Researcher: The target is a DUF3060 domain-containing protein from Mycobacteriaceae: MAGCGQHNNGTVPSSGTSSPTPSTSSTGAQFDIGNTINYVSTGTTTTLDCGDGKSLNVGGFNNTLTVRGTCGTVSIGGGDNKITVDKIDTNINVVGSHNAITYKDGEPKVENLGTGNTINKAG

The starting binder is a nanobody: QLQLVESGGGLVQAGGSLRLSCTASGSAVLLGWFRQGPGKEREFVAVILVSDGSTYYVDSVKGRFTISRDNAKNTLYLQMNSLKSEDTAVYYCAAERFTGPAVQVYWGKGTRVTVSS

Predicted complex (target, then binder):
């Protein structure tokens, strides 16, 4: 603990050409097949990255997910998941229960086939 | 096709034990037990991830209930110990399966557990 010192640990690399590294995922929670990200877990908080058009499947329960990039199709099962997505291009299907999804951009086709789910575009 | 068949429910005194079984034909990425008590919404009880066997429980059953799986028999179990009247519910086996870019959820018909005080 320094008295009234200001010092170091304030460096922020925010140049216009930065390429942030991809997010980390839990071992065993994420497995990708082809151009589809599959995420299944329970009680987790993490960030996923669709990059440029990958599809996303979410299963499991009580996850809080932040999804970067542009997703093609997003399909959500399980329950009590809270998911925020930057952009969805094609389709969002929700077949689970009591999931809350917010997407910031895109005009996907929305199919809410489960119970108690909420799907909103952030305003 | 994925089919789920539960068994093992019944009437039991508080403090007692029951073991529920669920045969699950087909493949899944997650298997679990849910329950619906009188006048309540269906709630998550316990889940097991097929990929690594990790488990999660709702707080009210931790230390009393154990979920397990016999991969050779495609059978999911819920061992329920130290039962309380609050555990009275219809218990459902559930499975999640990924099919391409889609998630499918399957439910059994349920098995009734009644805990008398």
């Amino acid at each position: 603990m320094a008295g009234c010192g200001q010092h170091n640990n304030g460096t922020v690399p925010s140049s216009g050409t930065s390429s942030p590294t991809p997010s980390t995922s839990s071992t065993g929670a994420q497995f990708d097949i082809g151009n589809t990200i599959n995420y299944v877990s329970t009680g987790t908080t993490t960030t996923l990255d669709c990059g440029d058009g990958k599809s996303l499947n979410v299963g499991g329960f009580n996850n809080t997910l932040t999804v970067r990039g542009t997703c093609g199709t997003v399909s959500i099962g399980g329950g009590d998941n809270k998911i925020t997505v930057d952009k969805i291009d094609t389709n969002i299907n929700v077949v689970g229960s009591h999931n809350a999804i917010t997407y910031k951009d895109g005009e996907p086709k929305v199919e809410n086939l489960g119970t108690g789910n909420t799907i909103n575009k952030a305003g | 096709q994925l089919q789920l068949v539960e068994s093992g429910g019944g009437l039991v005194q508080a403090g007692g034990s029951l073991r529920l079984s669920c045969t699950a034909s087909g493949s899944a990425v997650l298997l679990g037990w849910f329950r619906q008590g009188p006048g309540k919404e269906r709630e998550f009880v316990a889940v097991i991830l097929v990929s690594d066997g990790s488990t999660y429980y709702v707080d009210s059953v931790k230390g009393r209930f154990t979920i397990s799986r016999d991969n050779a028999k495609n059978t999911l179990y819920l061992q329920m110990n130290s039962l309380k009247s609050e555990d009275t519910a219809v218990y459902y086996c559930a499975a999640e399966r990924f099919t391409g870019p889609a998630v499918q959820v399957y439910w059994g018909k349920g098995t009734r557990v009644t805990v008398s005080s």

With residues numbered sequentially along each chain, rather than by an antibody scheme, how does it sit?

Modeller: All structures and binding outcomes here are computed, not measured. The binder lies across the target's strands and adjoining loops. Its Phe98 rests against target Phe31, Asn38 and Asn57 through Gly59, while its Gly100, Ala102 and Val103 make backbone hydrogen bonds to target Asn57 or Ser75. Binder Leu30, Leu49 and Tyr56 cover target Val40 through Thr42.

Researcher: Does binding survive the binder mutation Tyr56Asn intact?

Modeller: No, it is predicted to weaken. Tyrosine lies against target Thr42, but the asparagine variant cannot be placed reliably, so its contacts offer no explanation. The start remains the current lead.

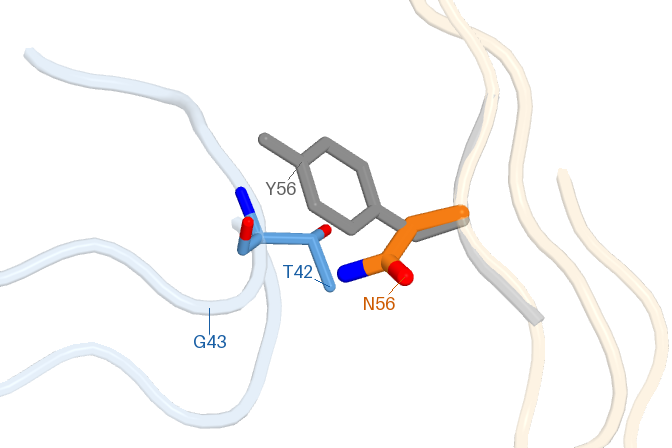
Tyr56Asn overlaid on the earlier pose, with the old side chain gray, the new one orange, and target Thr42 and Gly43 blue. The close-ups each come from a single predicted structure, whose polar contacts are dashed; the discussion ignores those that don't recur across predictions.

Researcher: Is the Leu49Ile variant predicted to bind more strongly?

Modeller: Yes, it is expected to bind far more strongly, and becomes the current lead. Isoleucine keeps leucine's contacts with target Val40 and Ser41 and adds Thr42. Branching nearer the backbone probably fits this strand more closely.

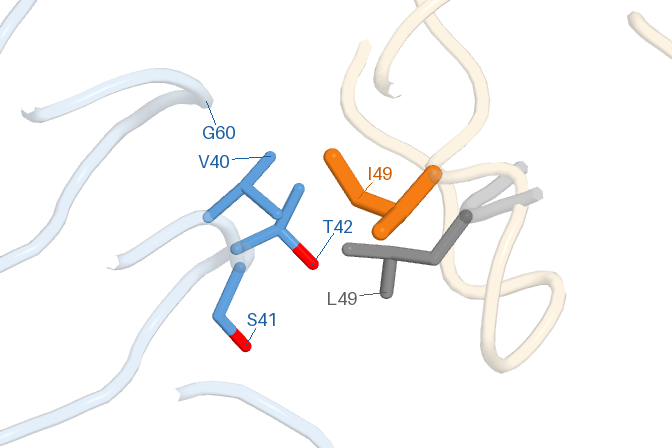
Leu49Ile beside target Val40, Ser41 and Thr42.

Researcher: Does Phe98Tyr retain, exceed or fall short of the current lead's binding?

Modeller: It falls far short in the prediction. Tyrosine gains a hydrogen bond to the backbone of target Gly59 but loses packing against Tyr39, Val58 and Gly59. Accommodating the hydroxyl may shift the ring, and new contacts elsewhere, with target Phe61 and Thr115, do not compensate.

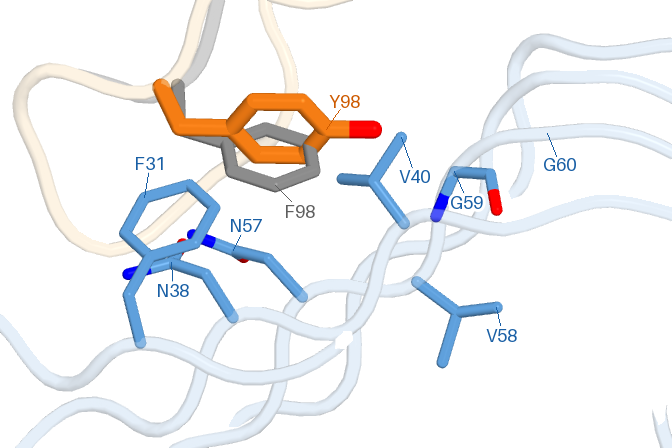
Phe98Tyr among target Phe31, Asn38, Val40, Asn57 and Gly59.

Researcher: What would you anticipate from Val103Ile?

Modeller: Essentially no change in predicted binding, so valine stays. Both side chains touch target Asn57, Ser75 and Val95. Isoleucine also reaches target Ile76, but binder Phe98 loses target Val58, which may cancel the gain.

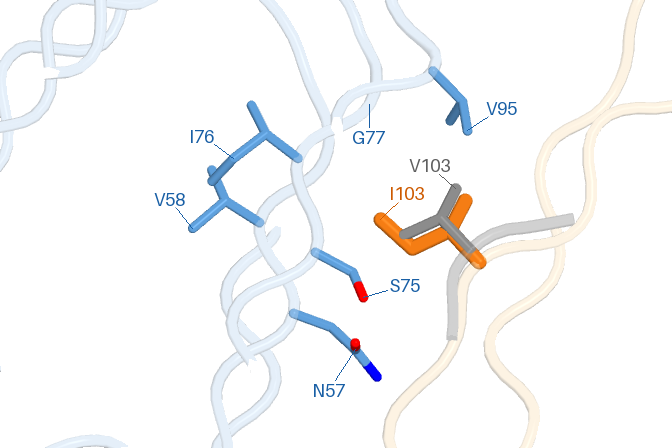
Val103Ile near target Asn57, Ser75, Ile76 and Val95.

Researcher: Does binding come through Tyr56Gln intact?

Modeller: No, modelled binding weakens sharply. In the current lead, tyrosine contacts target Thr42, Phe61 and Asn62 and hydrogen-bonds to Asp80. Glutamine keeps only Thr42. Losing that hold on the loops probably matters, even though binder Phe34 picks up target Phe61.

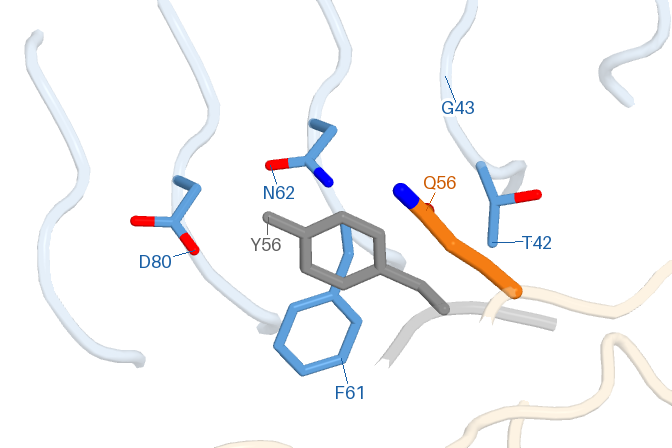
Tyr56Gln with target Thr42, Phe61, Asn62 and Asp80.

Researcher: Is Glu96Trp predicted to strengthen binding?

Modeller: No, the prediction is much weaker binding. Glutamate sits against target Gly77 and hydrogen-bonds to the backbone of Gly78. Tryptophan may be too bulky here, but the variant has no dependable pose to confirm that.

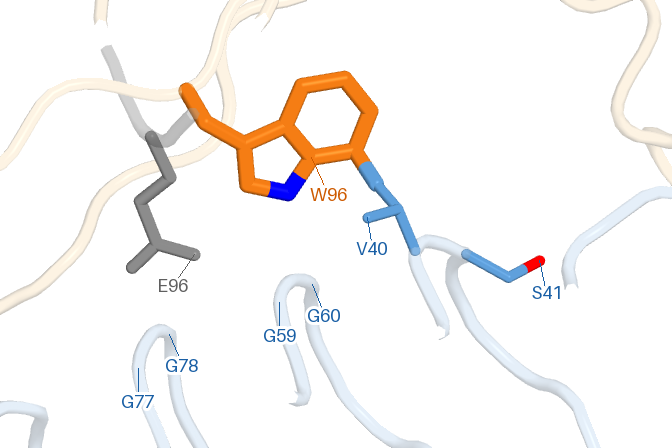
Glu96Trp near target Gly59, Gly60, Gly77 and Gly78.

Researcher: Does Val29Ile match, exceed or fall short of the current lead?

Modeller: Its computed binding falls far short. Either residue touches target Val40, while binder Val103 loses target Val95 in the variant. The extra carbon might nudge the binder, though the contacts hardly explain so large a drop.

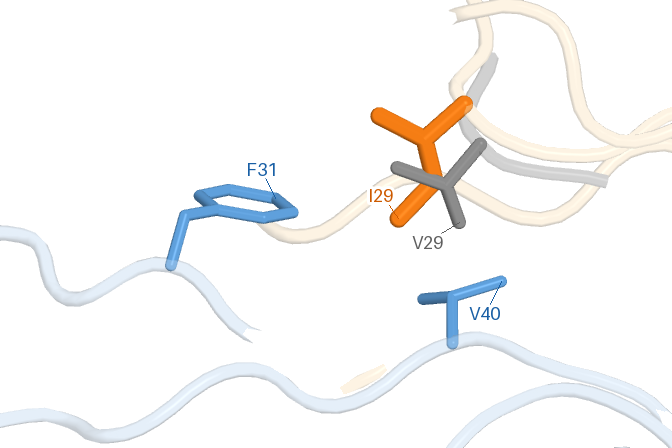
Val29Ile beside target Phe31 and Val40.

Researcher: What would you expect from Val29Phe?

Modeller: A decline in predicted binding. The ring contacts target Val40, as valine does, and gains no partner. Both substitutions suggest limited room, but size alone cannot explain why phenylalanine costs less than isoleucine.

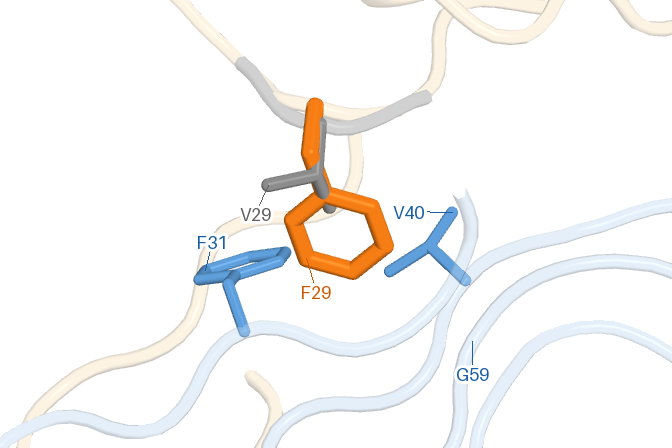
Val29Phe beside target Phe31 and Val40.

Researcher: Does binding hold up with Val103Leu?

Modeller: No, it is predicted to weaken greatly. Valine nestles against target Asn57, Ser75 and Val95, whereas the leucine variant's placement is uncertain. Since isoleucine is tolerated in this design, branching next to the backbone may matter.

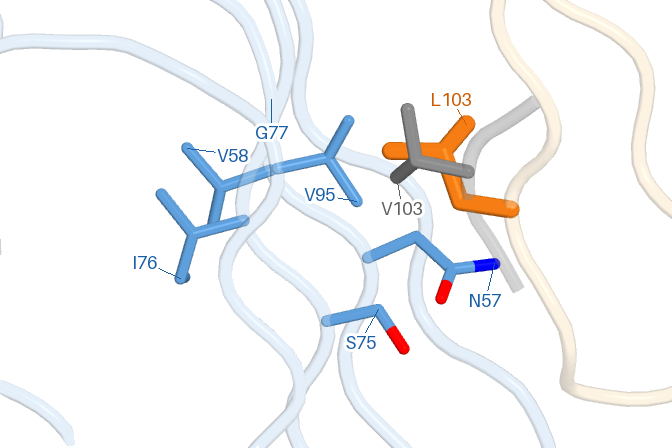
Val103Leu near target Asn57, Ser75 and Val95.

Researcher: Is the Ala102Arg variant expected to bind more tightly?

Modeller: Yes, predicted binding improves, and it becomes the current lead, with Ile49 retained. The backbone hydrogen bond to target Asn57 persists. Arginine's long, positive side chain also lies against target Asn93 and forms a salt bridge with Glu111, both beyond alanine's reach, which likely explains the gain.

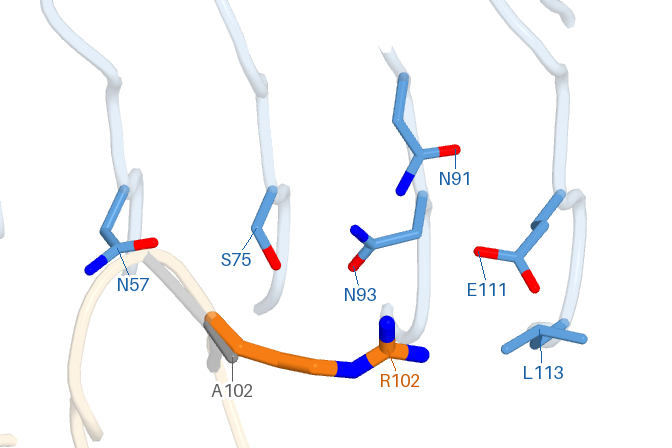
Ala102Arg with target Asn57, Asn93 and Glu111.

Researcher: With Arg102 in the binder, does Val103Ile retain, exceed or fall short of that binding?

Modeller: It falls short in the prediction. Isoleucine again adds target Ile76 while binder Phe98 loses target Val58. This time, it also gives up valine's contact with target Gly77 and backbone hydrogen bond to Ser75. Binder Pro101 bonds to that serine instead, suggesting a less favorable loop position.

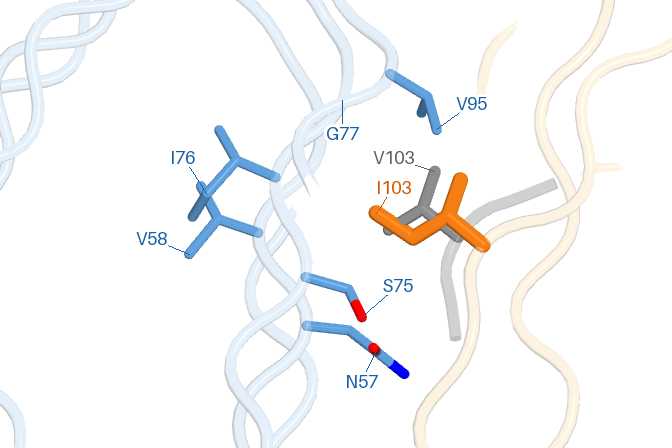
Val103Ile among target Val58, Ser75, Ile76 and Gly77.

Researcher: What outcome would you anticipate for Arg102Asn?

Modeller: A decline in modelled binding. Asparagine preserves the backbone bond to target Asn57 but, being shorter and neutral, loses target Asn93 and the Glu111 salt bridge. That supports a role for arginine's reach and charge.

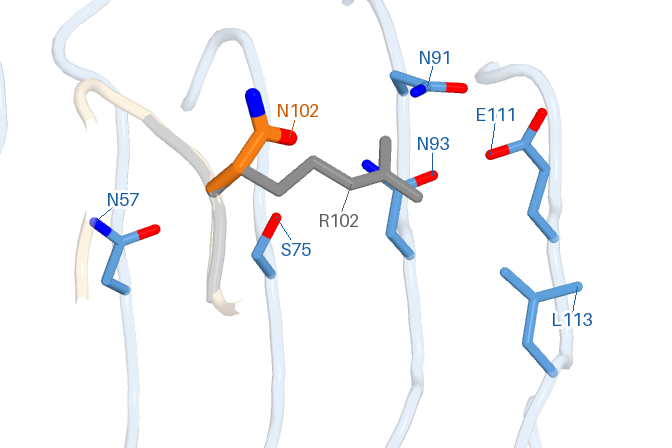
Arg102Asn with target Asn57, Asn93 and Glu111.

Researcher: Does binding survive Tyr56Asp?

Modeller: Yes, predicted binding is about the same, and the current lead keeps tyrosine. Aspartate still touches target Thr42, and trades ring packing against Phe61 and Asn62 for hydrogen bonds to Thr42 and Asn62. These may compensate in a way asparagine and glutamine do not, although those variants come from earlier designs.

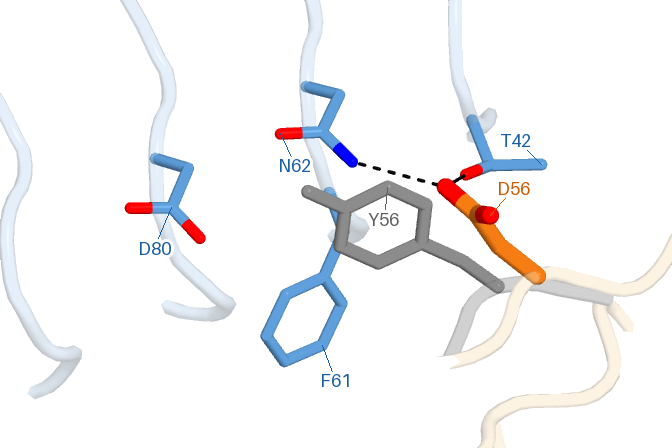
Tyr56Asp beside target Thr42, Phe61 and Asn62.

Researcher: Is the Ser54Tyr variant predicted to bind more strongly?

Modeller: No, it is expected to bind more weakly. Serine only grazes target Thr42, while tyrosine rests against it. That fuller contact does not explain the decline.

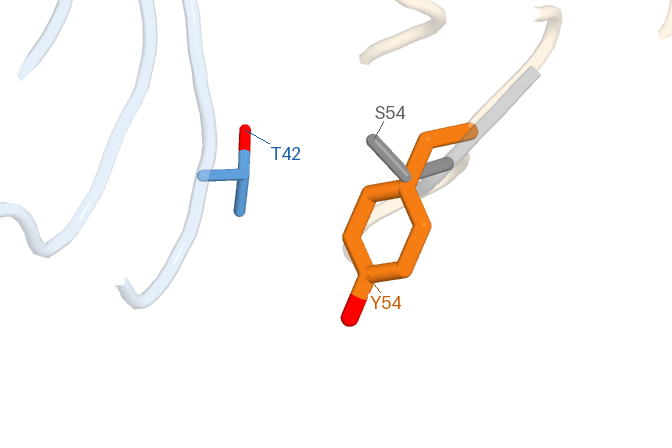
Ser54Tyr next to target Thr42.

Researcher: Does Glu96Trp, now alongside binder Arg102, match, exceed or fall short of the current lead?

Modeller: Its computed binding falls far short. Tryptophan keeps target Gly77, adds Phe61 and hydrogen-bonds to the backbone of Gly77 instead of Gly78. However, binder Phe98 loses target Val58, and binder Val103 loses both target Val95 and its bond to Ser75. The large ring seems to unseat its neighbors.

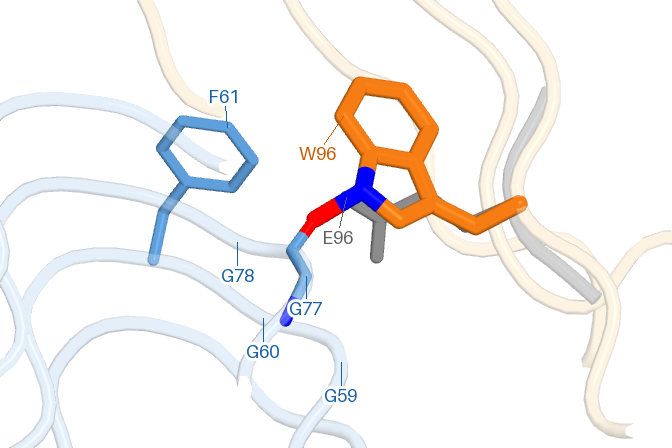
Glu96Trp with target Phe61, Gly77 and Gly78.

Researcher: What would you expect from Phe98Ile?

Modeller: A steep decline in predicted binding. Isoleucine retains target Asn38 and Asn57 but loses Phe31, Tyr39, Val40, Val58 and Gly59. Binder Arg102 and Val103 also lose target Asn93 and Val95, respectively. A compact, branched side chain apparently cannot cover the surface that the flat ring spans.

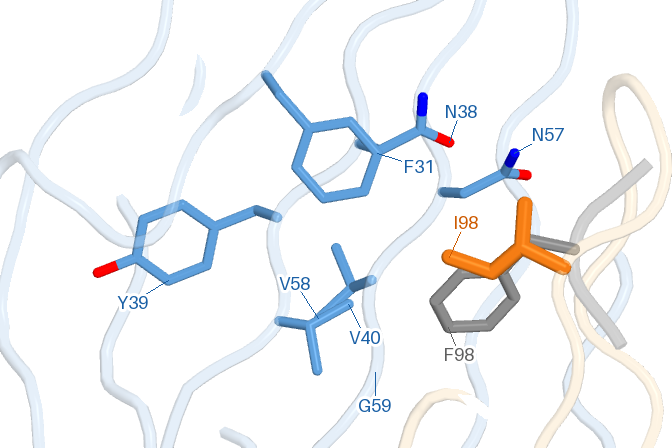
Phe98Ile among target Phe31, Asn38, Tyr39, Val40 and Asn57.

Researcher: Which design is best overall?

Modeller: Leu49Ile+Ala102Arg, which has a confidently modelled interface and is predicted to bind far better than the start. Its sequence is: QLQLVESGGGLVQAGGSLRLSCTASGSAVLLGWFRQGPGKEREFVAVIIVSDGSTYYVDSVKGRFTISRDNAKNTLYLQMNSLKSEDTAVYYCAAERFTGPRVQVYWGKGTRVTVSS

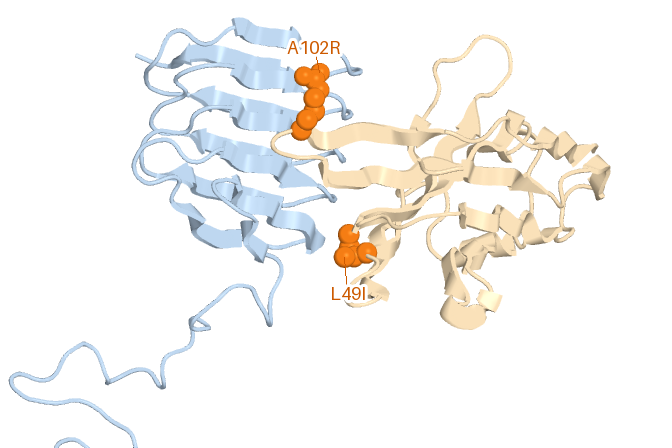
The whole final complex, with the target pale blue, the binder pale orange and the Leu49Ile+Ala102Arg side chains as orange spheres.

Researcher: What does this target want from a binder?

Modeller: The predictions favor closely fitted hydrophobic side chains on its strands: binder Phe98 over the patch around target Asn38 and Asn57, binder Ile49 along target Val40 through Thr42, and small valines at binder positions 29 and 103.

They also favor polar anchors. These are backbone hydrogen bonds to target Asn57 and Ser75, binder Glu96 bonding to target Gly78, and a long, positive residue at binder position 102 reaching target Glu111. Binder position 56 accepts tyrosine's packing or aspartate's hydrogen bonds, while asparagine and glutamine fare worse.

In the binder, the predictions argue against tyrosine or isoleucine at 98, tryptophan at 96, tyrosine at 54, and enlarging either valine, especially to isoleucine at 29 or leucine at 103. Several of these add a contact while costing others, so judge each new contact by what happens to the rest of the interface.